Target, an anti-anti-sigma factor from Simiduia (possibly a single domain of it): MSTDHQQDRLIGGGASSRASLGERRTLCISVSGRFGLDAHQAFRDAYQPFLMRARRCEIDLHDCEGIDSAGLAQLLILRDLIGLEQSQFLLKGCSADVCRLLGYANFDRLFTVIPR

Starting minibinder, 87 residues: SEELVESLVEVAASMLRALGGYMSESHKEDFREVLRAMKKYKDGLKALRDQLKRELKVIEKRGKEEFKEPAKKLKKAIKELEEELAK

Computed backbone of the complex, before any changes:
Amino acid sequence: MSTDHQQDRLIGGGASSRASLGERRTLCISVSGRFGLDAHQAFRDAYQPFLMRARRCEIDLHDCEGIDSAGLAQLLILRDLIGLEQSQFLLKGCSADVCRLLGYANFDRLFTVIPR
Amino acid sequence: SEELVESLVEVAASMLRALGGYMSESHKEDFREVLRAMKKYKDGLKALRDQLKRELKVIEKRGKEEFKEPAKKLKKAIKELEEELAK
């Protein structure tokens, strides 16, 4: 039994986002580079095909170097669009600096934040 | 102040708009709550200022017309952040 996802890569200048829909309808998105100007359109484009089917979300930030204010807003927008509770939306692999920023934003009350 | 929070919301909204997205009024209100939480910490405000300065530098280096509005919002928000930090 295999699940093939045809749309796994988006190309953005300086940063990239990949998304797929995995088991249990989990939208998995990986972000590399800065979650800033170059990443925002790629991030939206990556998750949009899966919005109606997703029931959980995991954002892999292991290769994320930082996140700007629009990136924080985009995480809130995605959470609202899918309608997920804290336990259903994971932000994982966050560097110490990213985790600190998310803490100032009280994101651990809206998302499950798992550091590196 | 609420003026700073609104300026920060407008930065995010204008940036997403320039890139073909949008923030609804509901999304803006959720983001206001986030920004009010960050505003309680001087280090949170410093992190926001540093992020905005970095973003402004990137936008200005590119020099594209669609980023004129975000650049204006960024400059305003940075000025207000620096005023808040000086208190």

The site was a mostly helical surface. On the target, L37, A73, L76, I77, Y104, A105 and F107 offered nonpolar contacts, interspersed with the charged R34, D38, R44, D68 and D80. The binder met it with four helices and their connecting loops. All structures and binding outcomes here came from computational prediction, and none was measured. Changes were always to the binder, and each trial was compared with the reference, the best design up to that point.

Trial 1 made four changes: D to N at position 30, R to A at 54, R to A at 62 and F to M at 67. D30 had grazed target L76, and R54 had sat against the like-charged target R34. R62 and F67 had both leaned on target L37, with R62 also forming a salt bridge to target D38. Predicted affinity decreased sharply, and no reliable pose emerged. Losing the salt bridge may have mattered, but no single change could be blamed.

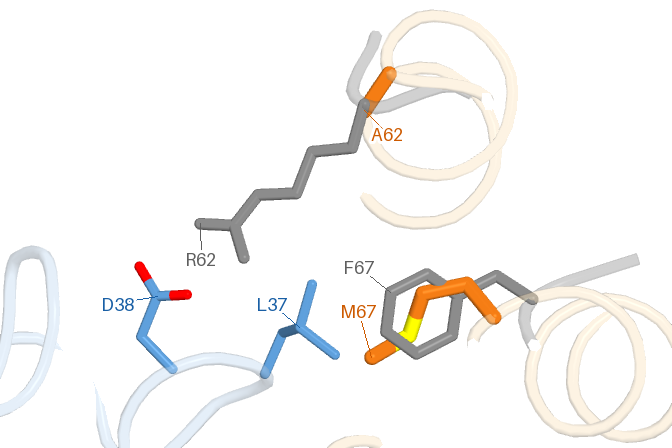
R to A at 62 and F to M at 67, overlaid on the reference pose near target L37 and D38, with old side chains gray, new ones orange and target residues blue. Here and below, any dashes link polar atoms that lie close in one sampled model; the text counts only contacts that most of the models share.

Trial 2 changed L to I at position 16, in helix 1, where leucine rested on target A70 and Q74. The variant underperformed badly in silico. Isoleucine only brushed target A70, A73, Q74 and I77. It branches closer to the backbone than leucine, so it probably filled the space less well despite being equally hydrophobic.

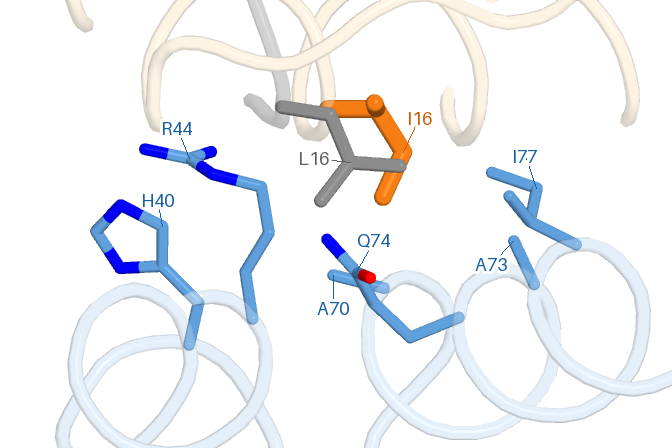
L to I at 16, with target A70, A73, Q74 and I77.

Trial 3 changed E to D at position 55, in helix 3. The glutamate lay against target D68, another acid. There was a large decrease in predicted affinity. Aspartate kept that like-charge contact, while binder R62 and F67 came off target L37 and binder L19 lost its backbone hydrogen bond to target R44. The shorter side chain may have disturbed how the helices sat, without relieving the repulsion.

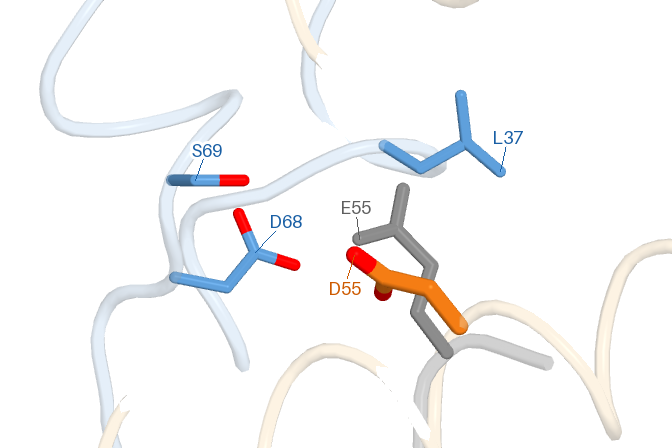
E to D at 55, with target L37, D68 and S69.

Trial 4 changed M to Y at position 23, a loop residue touching target A73. Predicted affinity fell steeply, and the binder could not be placed with confidence. A rigid ring may not have fitted where flexible methionine did.

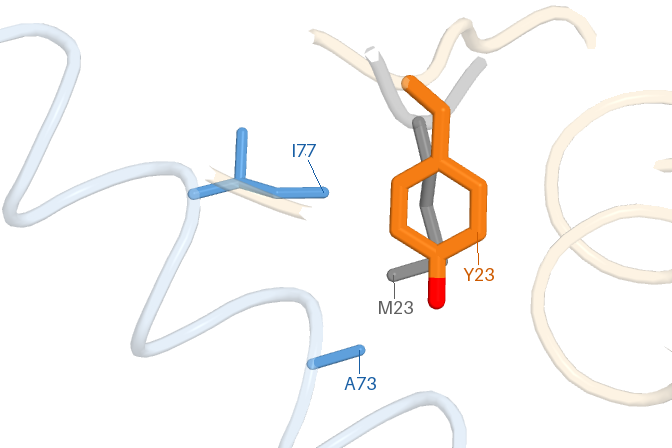
M to Y at 23, overlaid on the reference pose near target A73 and I77.

Trial 5 combined G to A at position 20, D to N at 30, R to M at 62 and F to Y at 67. G20 and D30 had lightly touched target R44 and L76, respectively. R62 and F67 had covered target L37, and R62 had paired with target D38. This design greatly underperformed in silico and had no dependable pose. The salt-bridging arginine was gone again, but the other changes confounded any explanation.

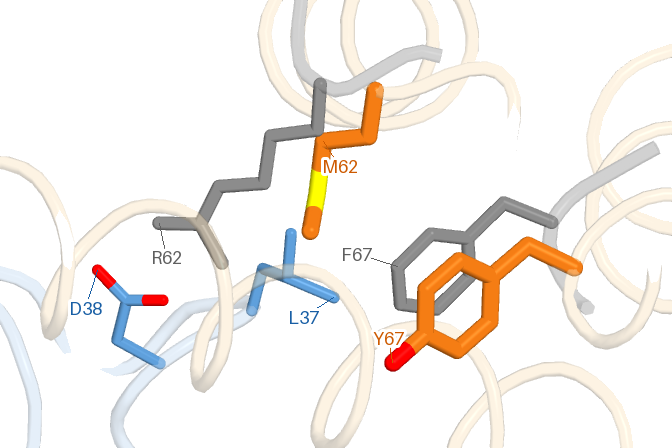
R to M at 62 and F to Y at 67, overlaid on the reference pose near target L37 and D38.

Trial 6 changed F to M at position 31, in helix 2, where the ring nestled among target S69, L72, A73 and L76. A large drop in predicted affinity followed, with the pose left uncertain. This patch seemed to need the shape of phenylalanine as well as its hydrophobicity.

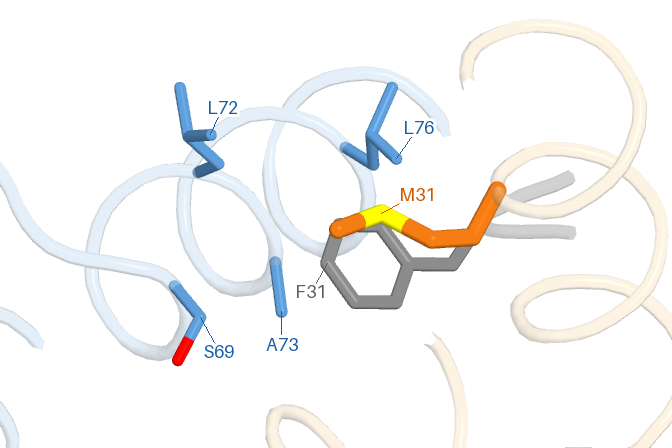
F to M at 31, with target S69, L72, A73 and L76.

Trial 7 changed L to Y at position 19. This helix 1 leucine contacted target L37 and H40, and its backbone hydrogen-bonded to target R44. Predicted affinity decreased heavily, and no convincing complex formed. Tyrosine was plausibly too long or too polar for the spot.

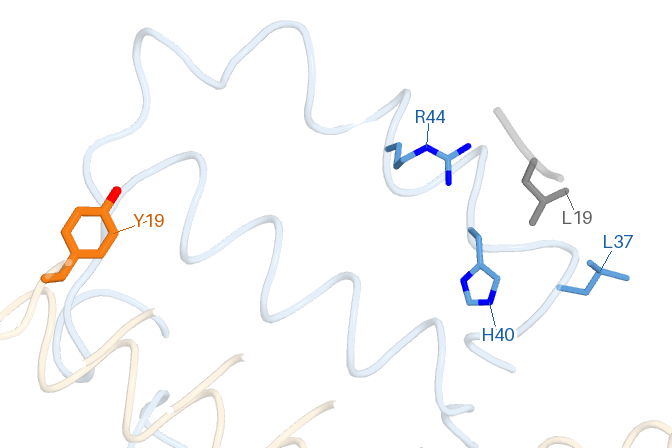
L to Y at 19, overlaid on the reference pose near target L37, H40 and R44.

Trial 8 changed R to L at position 62, the helix 3 residue that lay on target L37 and paired with target D38. In silico it fell far short of the reference, without a trustworthy pose. Leucine could offer nonpolar contact but no charge. Like the alanine and methionine variants, this suggested that the salt bridge mattered, and here the position had been changed alone.

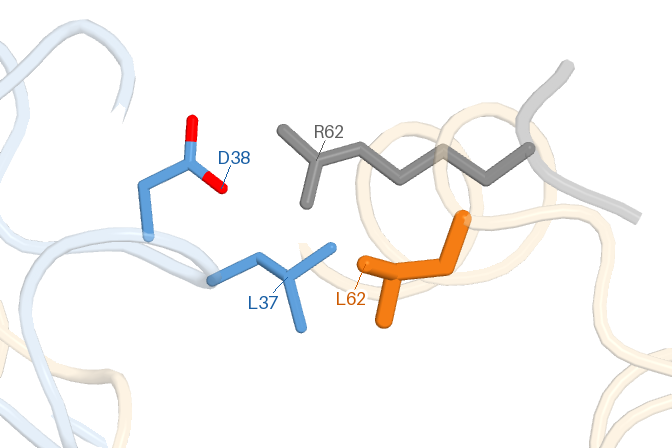
R to L at 62, overlaid on the reference pose near target L37 and D38.

Trial 9, still built on the starting design, made S to K at position 26, H to T at 27, R to N at 54 and E to D at 55. S26 had no consistent contact, while H27 touched target I77 and hydrogen-bonded to target D80. R54 and E55 faced like charges, target R34 and D68 respectively. Predicted affinity increased, and this became the reference. K26 formed a salt bridge with target D80, though it also approached target R79. T27 kept the hydrogen bond and lay against target L76 and I77. N54 barely reached target R34, and D55 touched target L37 while staying near D68. Better charge matching at 26 and 54 was a plausible cause, but neither was tested alone. The gain came with an aspartate at 55 that had been harmful by itself.

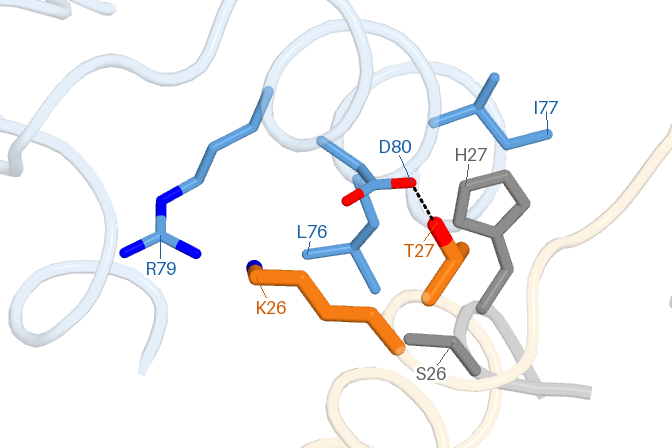
H to T at 27 and S to K at 26, with target L76, I77, R79 and D80.

Trial 10 changed V to A at position 34, in helix 2, where valine contacted target A105 and F107. The variant outperformed the reference in silico and replaced it. Alanine kept only the contact with A105, so added packing did not explain the gain. Its stronger helix preference or smaller bulk may have helped.

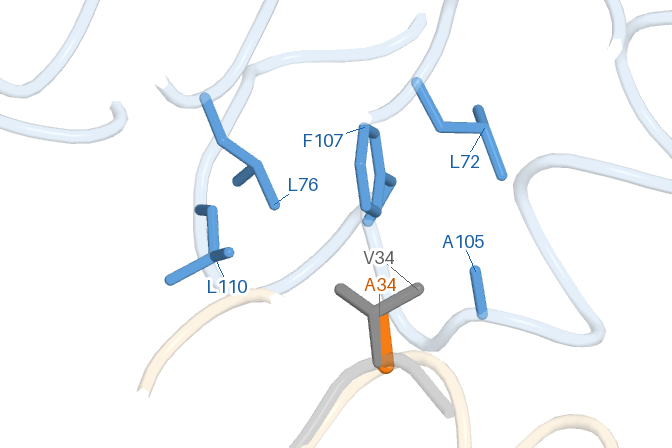
V to A at 34, with target L76, A105 and F107.

Trial 11 made G to Q at position 21, Y to I at 22, A to M at 34 and G to M at 44. A34 had rested on target A105. The others made only glancing contacts: G21 with target H40 and R44, Y22 with target I77, and G44 with target Y104. Predicted affinity decreased drastically, and no pose was credible. Three small residues had grown at once, so crowding was possible, though its source was unclear.

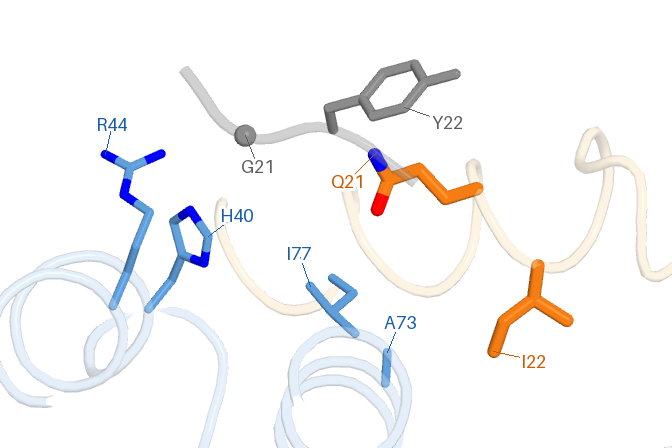
G to Q at 21 and Y to I at 22, overlaid on the reference pose near target H40, R44, A73 and I77.

Trial 12 changed D to E at position 55, restoring the starting residue where aspartate sat near target D68. Predicted affinity increased, and the change was carried forward. Glutamate lay against D68 and hydrogen-bonded to target S69 and the backbone of A70. Binder L16 gained contact with target L37 and Q74, and binder G21 formed a backbone hydrogen bond to target H40, although binder Y41 left target Y104. The extra reach probably let glutamate make bonds that offset the nearby charge. Both direct comparisons at this position favored it over aspartate.

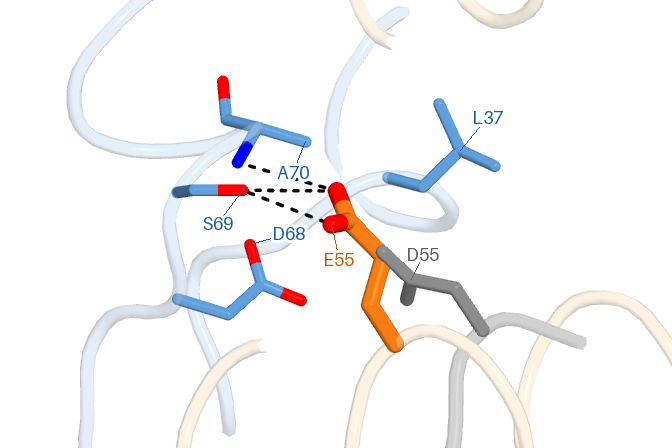
D to E at 55, with target D68, S69 and A70.

Trial 13 changed F to W at position 31, whose ring now lay on target S69, A73 and L76. The design underperformed by a wide margin in silico. The pose shifted, tryptophan found no stable contact, and binder L16 lost target L37, H40 and Q74. With methionine also disfavored, the patch appeared closely matched to phenylalanine.

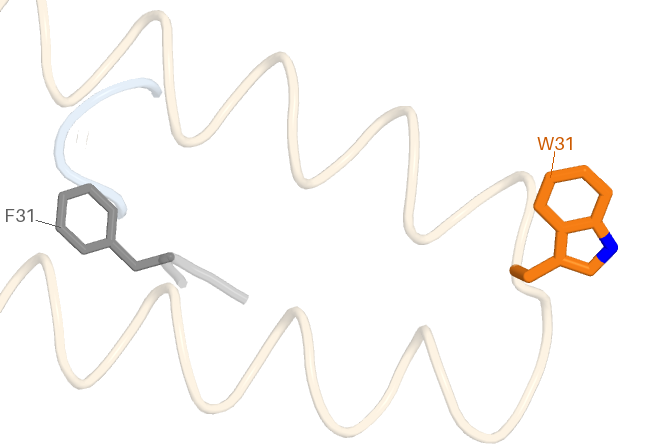
F to W at 31, with the earlier binder overlaid on the new pose and no target residue near enough to draw.

Trial 14 changed G to L at position 20, a loop glycine whose backbone hydrogen-bonded to target R44. Predicted affinity dropped greatly, leaving no well-defined pose. The loop may have needed glycine's conformational freedom or lack of a side chain, which would also fit the earlier variant containing alanine here.

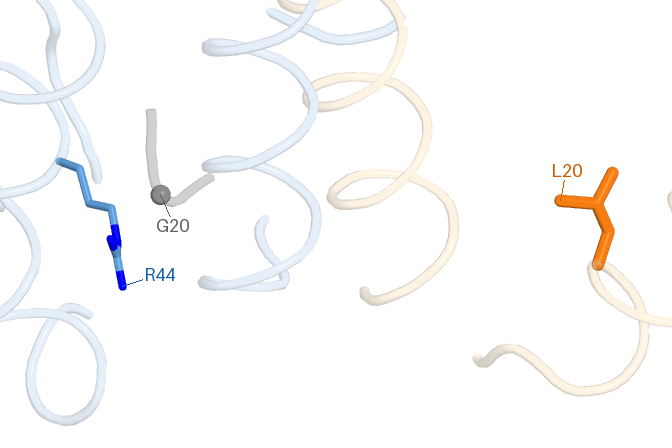
G to L at 20, overlaid on the reference pose near target R44.

Trial 15 combined L to H at position 16, Y to M at 22, A to W at 37 and N to W at 54. L16 had contacted target L37, H40 and Q74, and binder A37 had touched target A105 and N106. Y22 and N54 had skimmed target I77 and R34, respectively. The result was a large decrease in predicted affinity, with a shifted pose. H16 hydrogen-bonded to target H40 and touched I77, W37 kept alanine's partners, W54 lay on target R34, and M22 had no lasting contact. Meanwhile binder L19 left target L37, and G20 and G21 lost their backbone hydrogen bonds. The new contacts apparently did not make up for the displacement.

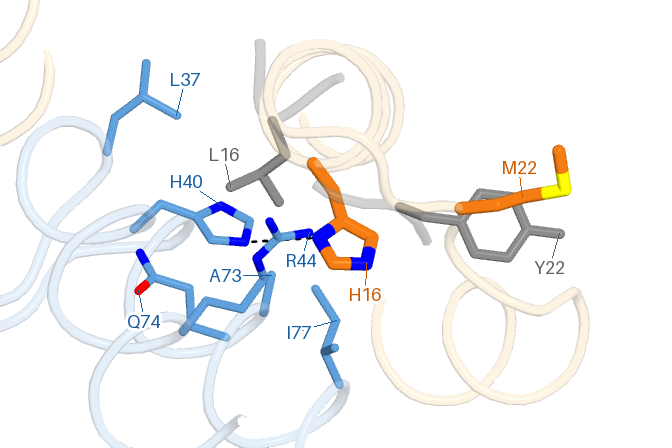
L to H at 16 and Y to M at 22, with target L37, H40, Q74 and I77.

Trial 16 changed D to N at position 30, in helix 2, where aspartate lay against target L76. It markedly underperformed in silico. Asparagine kept that contact, and binder T27 and A34 gained interactions, but binder L16 lost target L37, G21 its bond to target H40, and M23 its contact with target I77. The local contacts did not explain so large an effect.

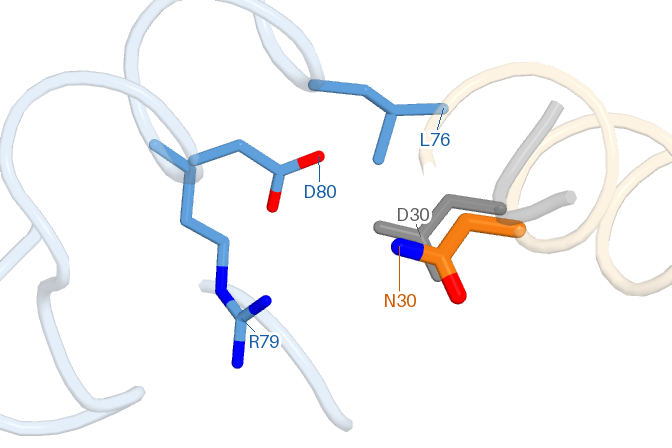
D to N at 30, with target L76, R79 and D80.

The best design was that of trial 12, which far outperformed the start in silico and had a confidently predicted interface. It differed from the start by K26, T27, A34 and N54.

Final sequence: SEELVESLVEVAASMLRALGGYMSEKTKEDFREALRAMKKYKDGLKALRDQLKNELKVIEKRGKEEFKEPAKKLKKAIKELEEELAK

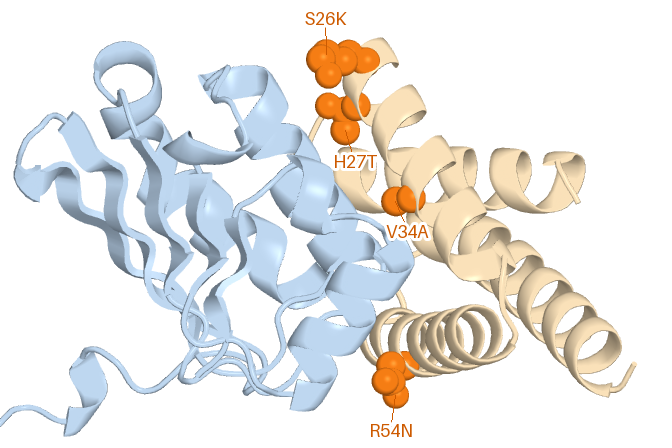
The final complex, with the target pale blue, the binder pale orange and side chains that differ from the start as orange spheres.

The predictions favored a binder with closely fitted nonpolar side chains: L16 and L19 at target L37, M23 at target A73 and I77, and F31 at target A73 and L76. They also favored small residues at binder position 34 and in the loop, where G20 bonded to target R44. The preferred polar residues were R62 opposite target D38, E55 reaching target S69 and A70, and D30, whose role remained unexplained. K26 and T27 near target D80, with neutral N54 near target R34, were supported only as a group. Binder M38 and D43 met target Y104, and Q51 bonded to the backbone of target I67, but these were never varied. The predictions argued against larger rings at 19, 23 or 31, bulk at 20, and removing the charge at 30 or 62. Even conservative swaps at 16, 31 and 55 carried large predicted costs, suggesting that this surface selects for side-chain shape and length as well as chemistry.